# Designing a nanobody against an Rv0428c-like SH3 domain

The target is a histone acetyltransferase Rv0428c-like SH3 domain-containing protein from Nocardiaceae, possibly just one domain of it. The site is mostly beta strand, with valines set among charged residues.

Target: MTSREPGPPVIGGRVVVRYRLPPGGSHPLTDVIGTLEQLEPTVVIRTADDRVVEIERADIVRLKALGPKPVRRSDGRVR

Starting nanobody: QVQLQESGGGLEQAGDSLRLSCAASGLTVNNHGMGWFRQAPGKEREFVAYILKGTSTAYYTNSVKGRFTISRDNAKNTVYLQMNSLKPEDTAVYYCARRKRGGYPNEVSAVDYWGQGTQVTVSS

All structures and outcomes here were computed, and none was tested experimentally. Numbering is sequential along each chain, with no antibody scheme.

Initially, the nanobody's Y50, L52, K53 and R99 converged on target E54, while its R101 paired with target D59 and its E107 with target R51. Each design changed one nanobody residue in the reference, meaning the best design up to then.

## 1. G102F

In CDR3, G102 only grazed target P22. The predicted effect of G102F was weaker binding. The complex could not be modelled reliably, perhaps because the loop had little room for a ring.

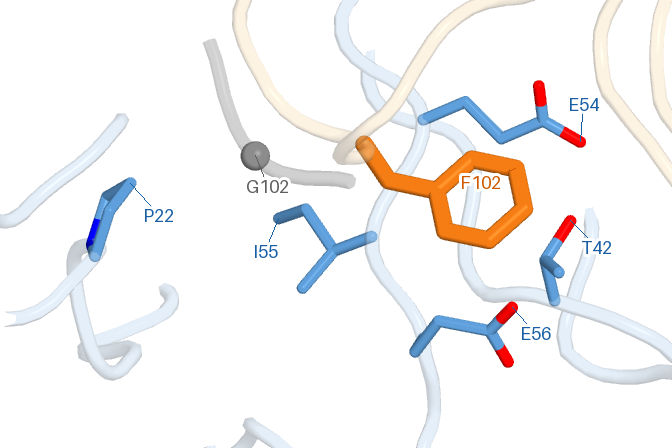
G102F near target P22, E54 and E56, with the old side chain gray, the new one orange and target residues blue. Only one of the repeated predictions is pictured each time, with dashes for its possible hydrogen bonds; a bond that most other predictions lack is treated as absent in the text.

## 2. Y50K

Y50, in CDR2, lay against target E54 and hydrogen-bonded to it. The Y50K variant was predicted to bind worse than the reference. No dependable arrangement emerged, although lysine could in principle pair with glutamate.

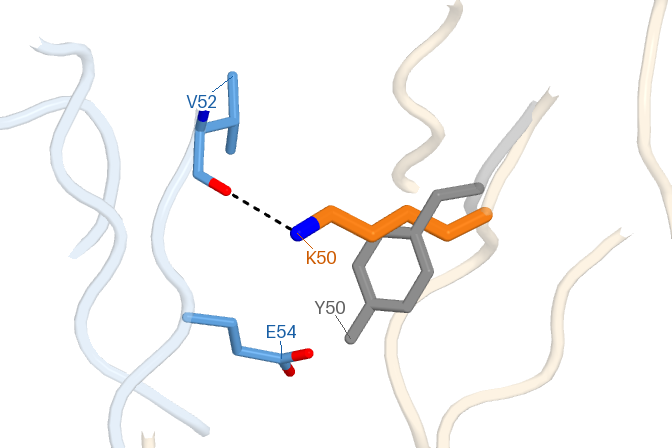
Y50K with target V52 and E54.

## 3. Y50R

Arginine next replaced the same tyrosine at target E54. The predicted effect was detrimental, and the binding mode was again uncertain. Both results suggested that positive charge could not substitute for a rigid ring holding a hydroxyl in place.

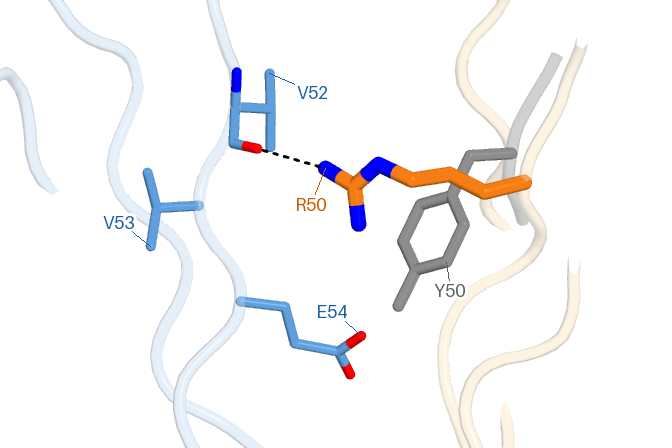
Y50R with target V52, V53 and E54.

## 4. T55S

T55, in CDR2, brushed target Q38 and P41. With T55S, the modelled interaction was essentially undisturbed. Serine kept only faint contact with Q38, so the missing methyl group probably contributed little.

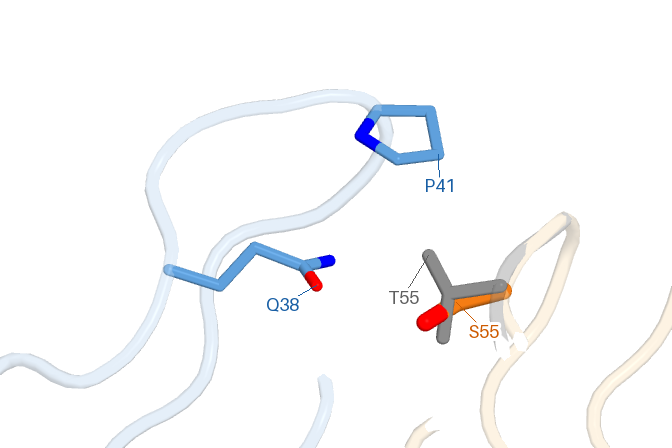
T55S with target Q38 and P41.

## 5. P105I

P105, in CDR3, rested on target V52. P105I came out as strongly affinity-enhancing in the prediction and became the reference. Isoleucine kept that contact and added a backbone-to-backbone hydrogen bond with V52, while nanobody Y104 reached target T47. Proline lacks a backbone NH, so replacing it probably let the loop pair with the target strand.

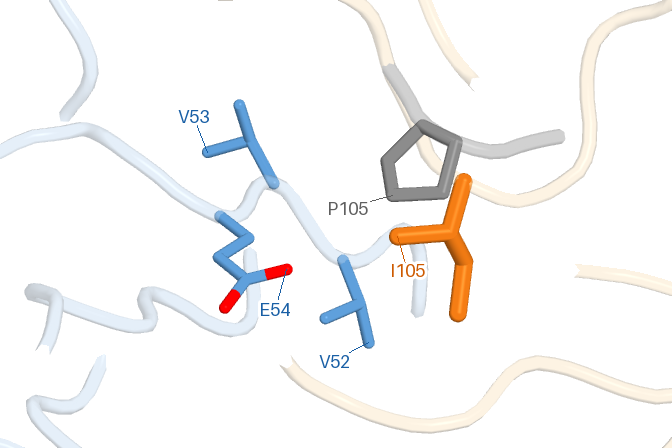
P105I with target V52, V53 and E54.

## 6. Y59I

Y59, in CDR2, hydrogen-bonded to target E37 and leaned on V52. Relative to the reference, Y59I was expected to bind about the same. Isoleucine lost the hydrogen bond and only skimmed target R46 and V52, suggesting that the tyrosine's contacts were dispensable here.

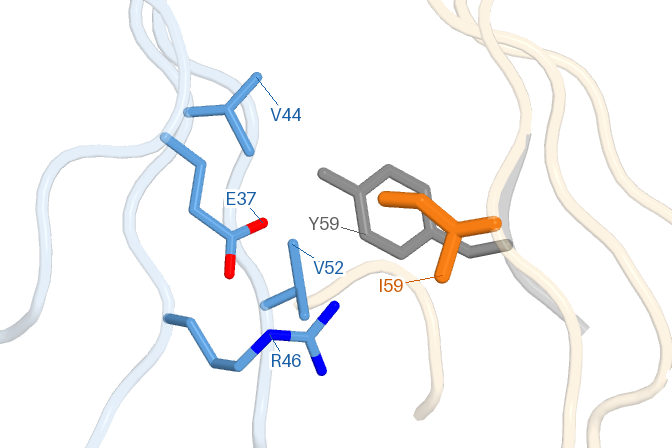
Y59I with target E37, V44, R46 and V52.

## 7. G33S

G33, in CDR1, made slight contact with target E54. G33S was predicted to weaken binding. Serine hydrogen-bonded to E54, as did the nanobody's G103 backbone, and R101 reached target P22. However, nanobody L52 left target V44, and K53 lost its backbone bond to E54 and its packing against E56. Disturbing CDR2 apparently outweighed the gains.

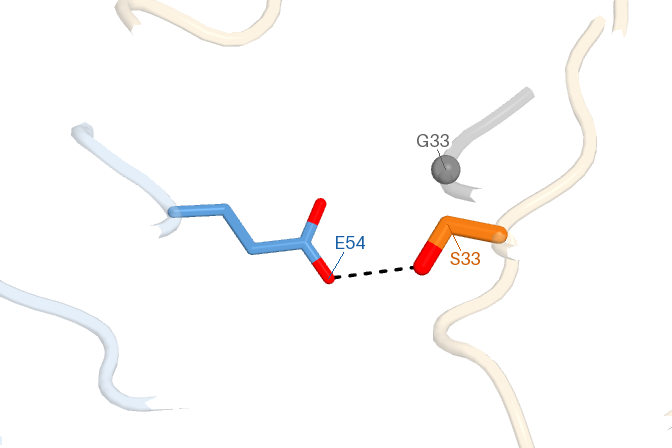
G33S with target E54.

## 8. G33L

Leucine was then tried in place of that glycine beside target E54. This variant was a worse predicted binder than the reference. Leucine hardly engaged E54, and nanobody R99 lost its packing and salt bridge there. As with serine, an added side chain seemed to unsettle its neighbours.

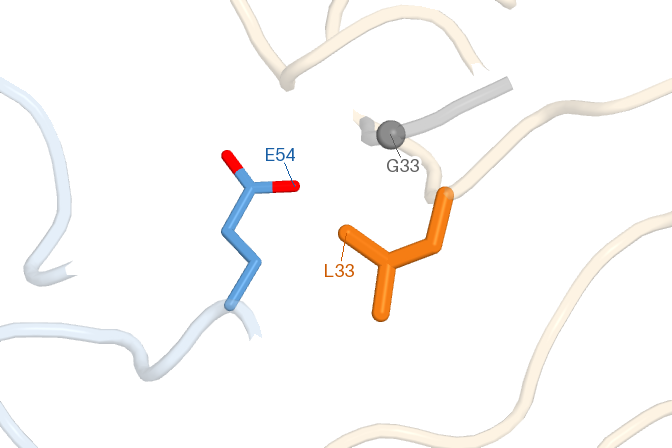
G33L with target E54.

## 9. G102Y

In the current reference, G102 hydrogen-bonded through its backbone to target Y19. The computed effect of G102Y was roughly neutral. Tyrosine met target L21, P22 and D59 and hydrogen-bonded to D59, but the Y19 bond and nanobody R99's salt bridge to E54 disappeared. Gains and losses may have cancelled.

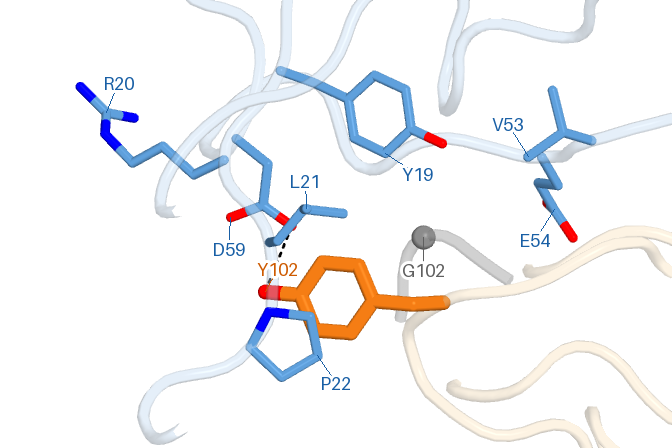
G102Y with target Y19, L21, P22 and D59.

## 10. G33D

This design put aspartate in place of G33, at the edge of target E54. The predicted interaction was severely undermined, and no reliable complex emerged. Aspartate plausibly added charge repulsion to the crowding suggested by serine and leucine.

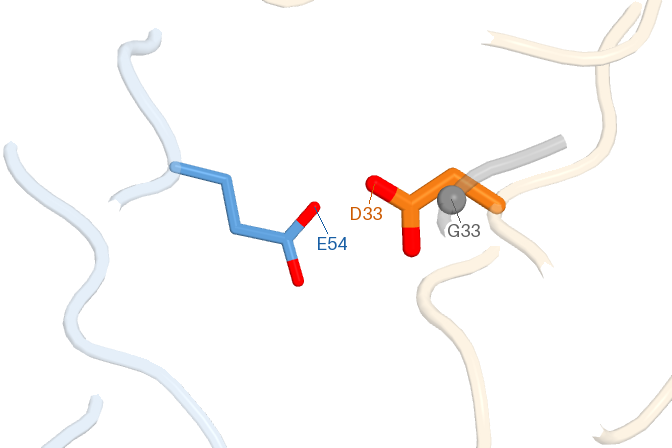
G33D with target E54.

## 11. G103V

G103, in CDR3, lightly touched target V53 and E54. G103V was predicted to be about affinity-neutral. Valine only grazed those residues and V52. Nanobody G102 gained a backbone bond with E54 while R99 stopped packing there, apparently an even trade.

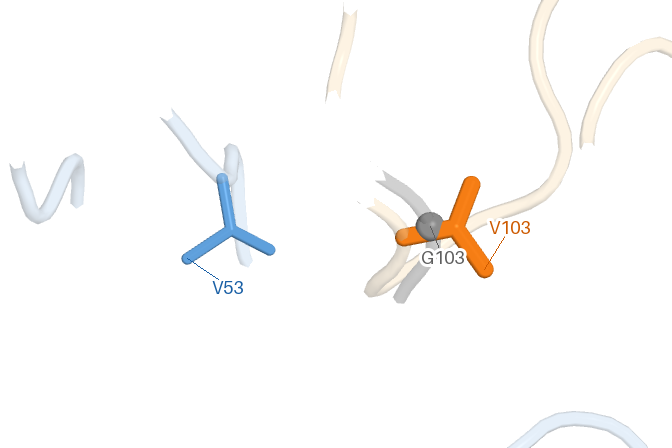
G103V with target V53.

## 12. L52N

L52, in CDR2, sat against target V44 and E54. Relative to the reference, L52N was predicted to bind worse. Asparagine kept only the E54 contact, and nanobody Y59 lost its hydrogen bond to target E37. A shorter, polar side chain seemed a poor partner for the valine.

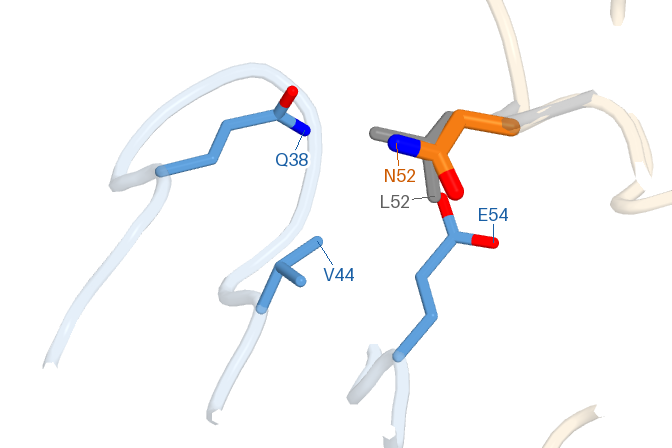
L52N with target Q38, V44 and E54.

## 13. N106Q

N106, in CDR3, had no consistent contact with the target. N106Q was expected to strengthen binding and was carried forward alongside P105I. Glutamine hydrogen-bonded to the backbone of target D50 and V52 and lay along R51, while nanobody Y59 gained contact with target R46. The extra methylene probably brought the amide within reach of the strand.

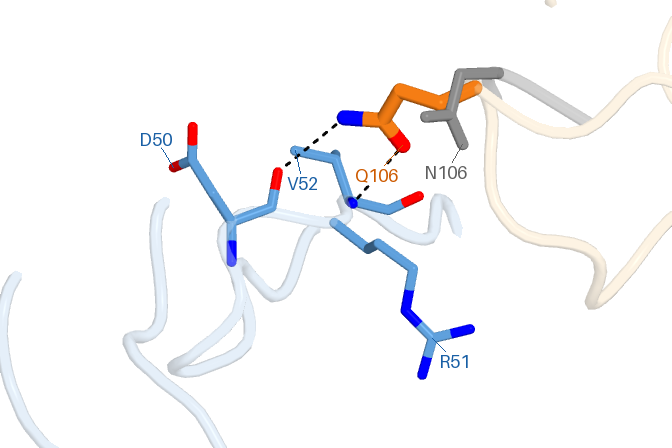
N106Q with target D50, R51 and V52.

## 14. L52R

Arginine replaced the leucine contacting target V44 and E54. This variant was predicted to be a far worse binder than the reference. Arginine kept V44 and hydrogen-bonded to target Q38, and CDR3 gained some contacts. However, nanobody K53 lost target T42 and its backbone bond to E54, and Y59 lost R46. The long, charged side chain may have unseated CDR2.

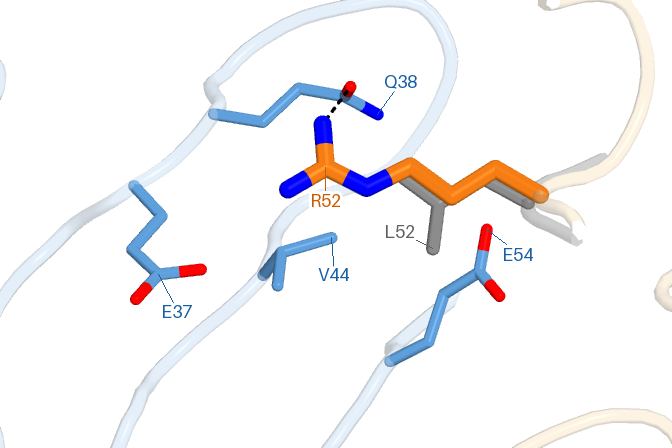
L52R with target Q38, V44 and E54.

## 15. Y104V

Y104, in CDR3, spread across target T47, R51, V52 and V53. The predicted effect of Y104V was about neutral. Valine retained only R51, while nanobody Q106 picked up V52. The ring's broad coverage was apparently not essential.

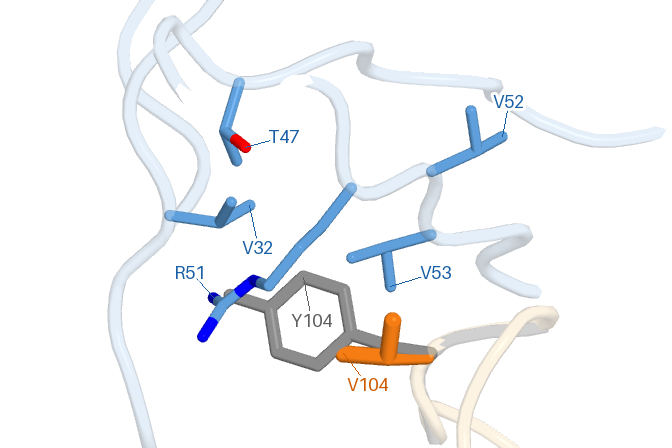
Y104V with target T47, R51, V52 and V53.

## 16. R99I

R99, in CDR3, lay against target E54, formed a salt bridge with it and hydrogen-bonded to its backbone. With R99I, the modelled interaction was reinforced, and this change joined the reference.

Isoleucine made no lasting target contact. Instead, nanobody G102 gained a backbone-to-backbone bond with E54 and Q106 settled against V52, although Y104 lost T47 and V52. The benefit was presumably indirect, perhaps from letting CDR3 sit better along the strand.

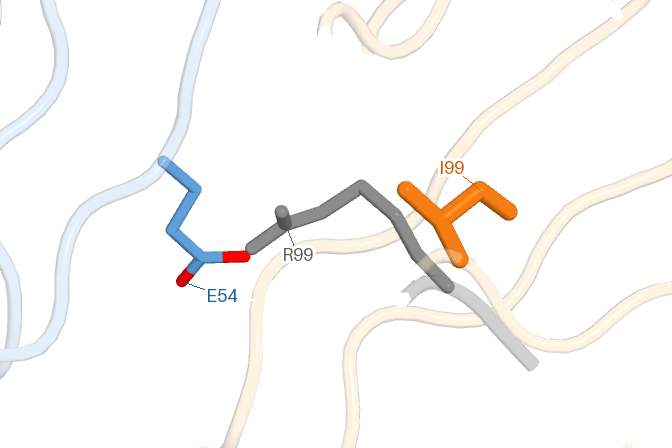
R99I with target E54.

## 17. G102Y

G102Y was tried again, now that the glycine's backbone bonded to both target Y19 and E54. This time it was predicted to be strongly affinity-reducing. Tyrosine touched target Y19, P22, E54, I55, E56 and D59, hydrogen-bonding to D59 and the E56 backbone, and nanobody Y104 regained T47 and V52. Yet both of glycine's bonds vanished. With R99 gone, the backbone link to E54 may have mattered more than all that new surface.

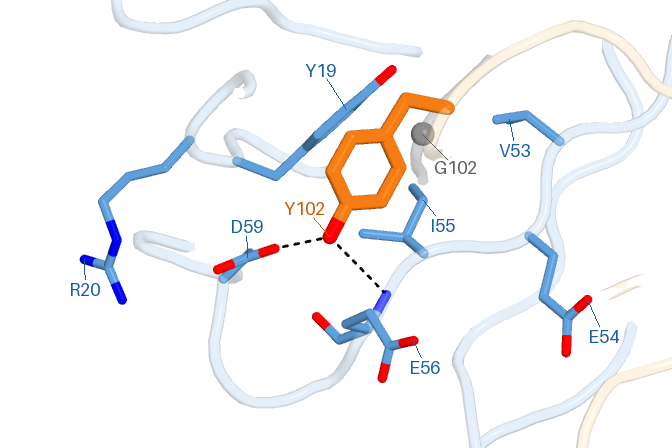
G102Y with target Y19, E54, I55, E56 and D59.

## 18. Y104F

Y104 now rested on target R51 and V53. Relative to the reference, Y104F was predicted to bind about the same. Phenylalanine additionally reached target V32, T47 and V52. As with valine, the result suggested that neither the hydroxyl nor the breadth of contact mattered much.

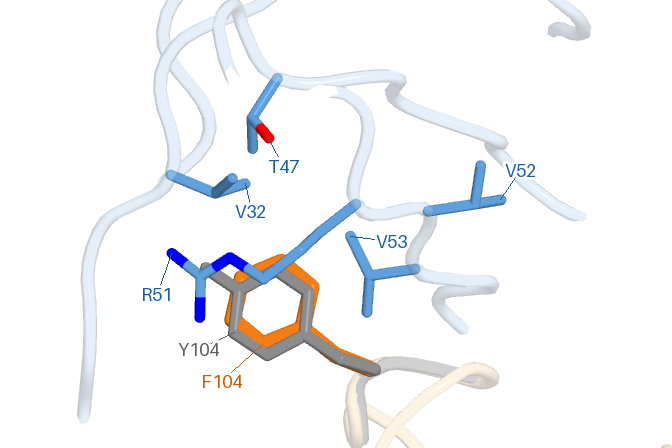
Y104F with target V32, T47, R51, V52 and V53.

## 19. L52W

Tryptophan replaced L52, which still lay against target V44 and E54. The computed effect was weaker binding. Tryptophan kept both contacts, but nanobody Y59 lost V44. Together with asparagine and arginine, this suggested that the spot needed leucine's size as well as its hydrophobicity.

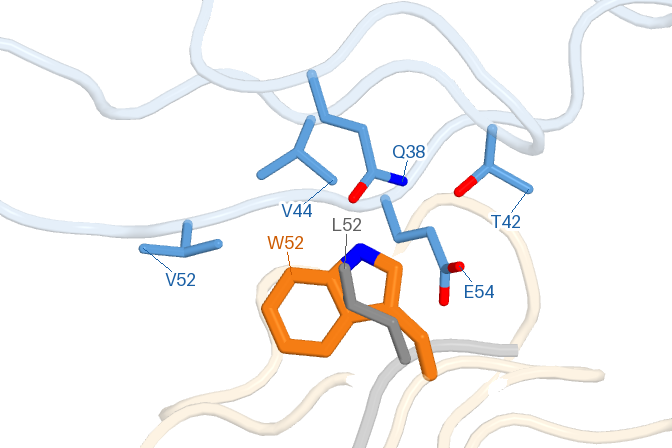
L52W with target V44 and E54.

## What the predictions favor

The best design combined R99I, P105I and N106Q. It had a confidently modelled interface and was predicted to bind far better than the starting nanobody.

Final nanobody: QVQLQESGGGLEQAGDSLRLSCAASGLTVNNHGMGWFRQAPGKEREFVAYILKGTSTAYYTNSVKGRFTISRDNAKNTVYLQMNSLKPEDTAVYYCARIKRGGYIQEVSAVDYWGQGTQVTVSS

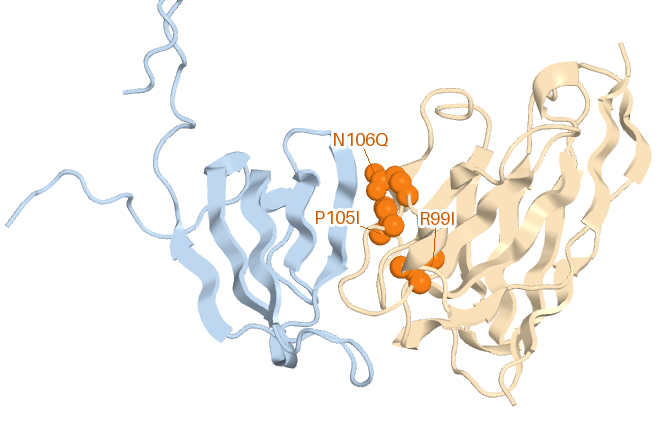
The final complex, with the target pale blue, the nanobody pale orange and the changed side chains as orange spheres.

Above all, the predictions favor a CDR3 that hydrogen-bonds to the target backbone from D50 to E54. On the nanobody, that means a residue with a free backbone NH, such as isoleucine, at 105, glutamine's reach at 106, and glycine at 102 once isoleucine replaces arginine at 99.

They also favor keeping CDR2 seated around target V44 and E54, with tyrosine at 50, medium-sized hydrophobic leucine at 52, and glycine at nearby CDR1 position 33. Salt bridges from nanobody K53, R101 and E107 to target E56, D59 and R51 remained in the final model, though those positions were never varied. Nanobody positions 55, 59, 103 and 104 tolerated the changes tried.

The changes to avoid are positive charge at 50, polar or oversized residues at 52, aromatic rings at 102, and added side chains at 33, especially acidic ones. On this target, extra contacts were generally a poor trade when they cost an existing backbone hydrogen bond.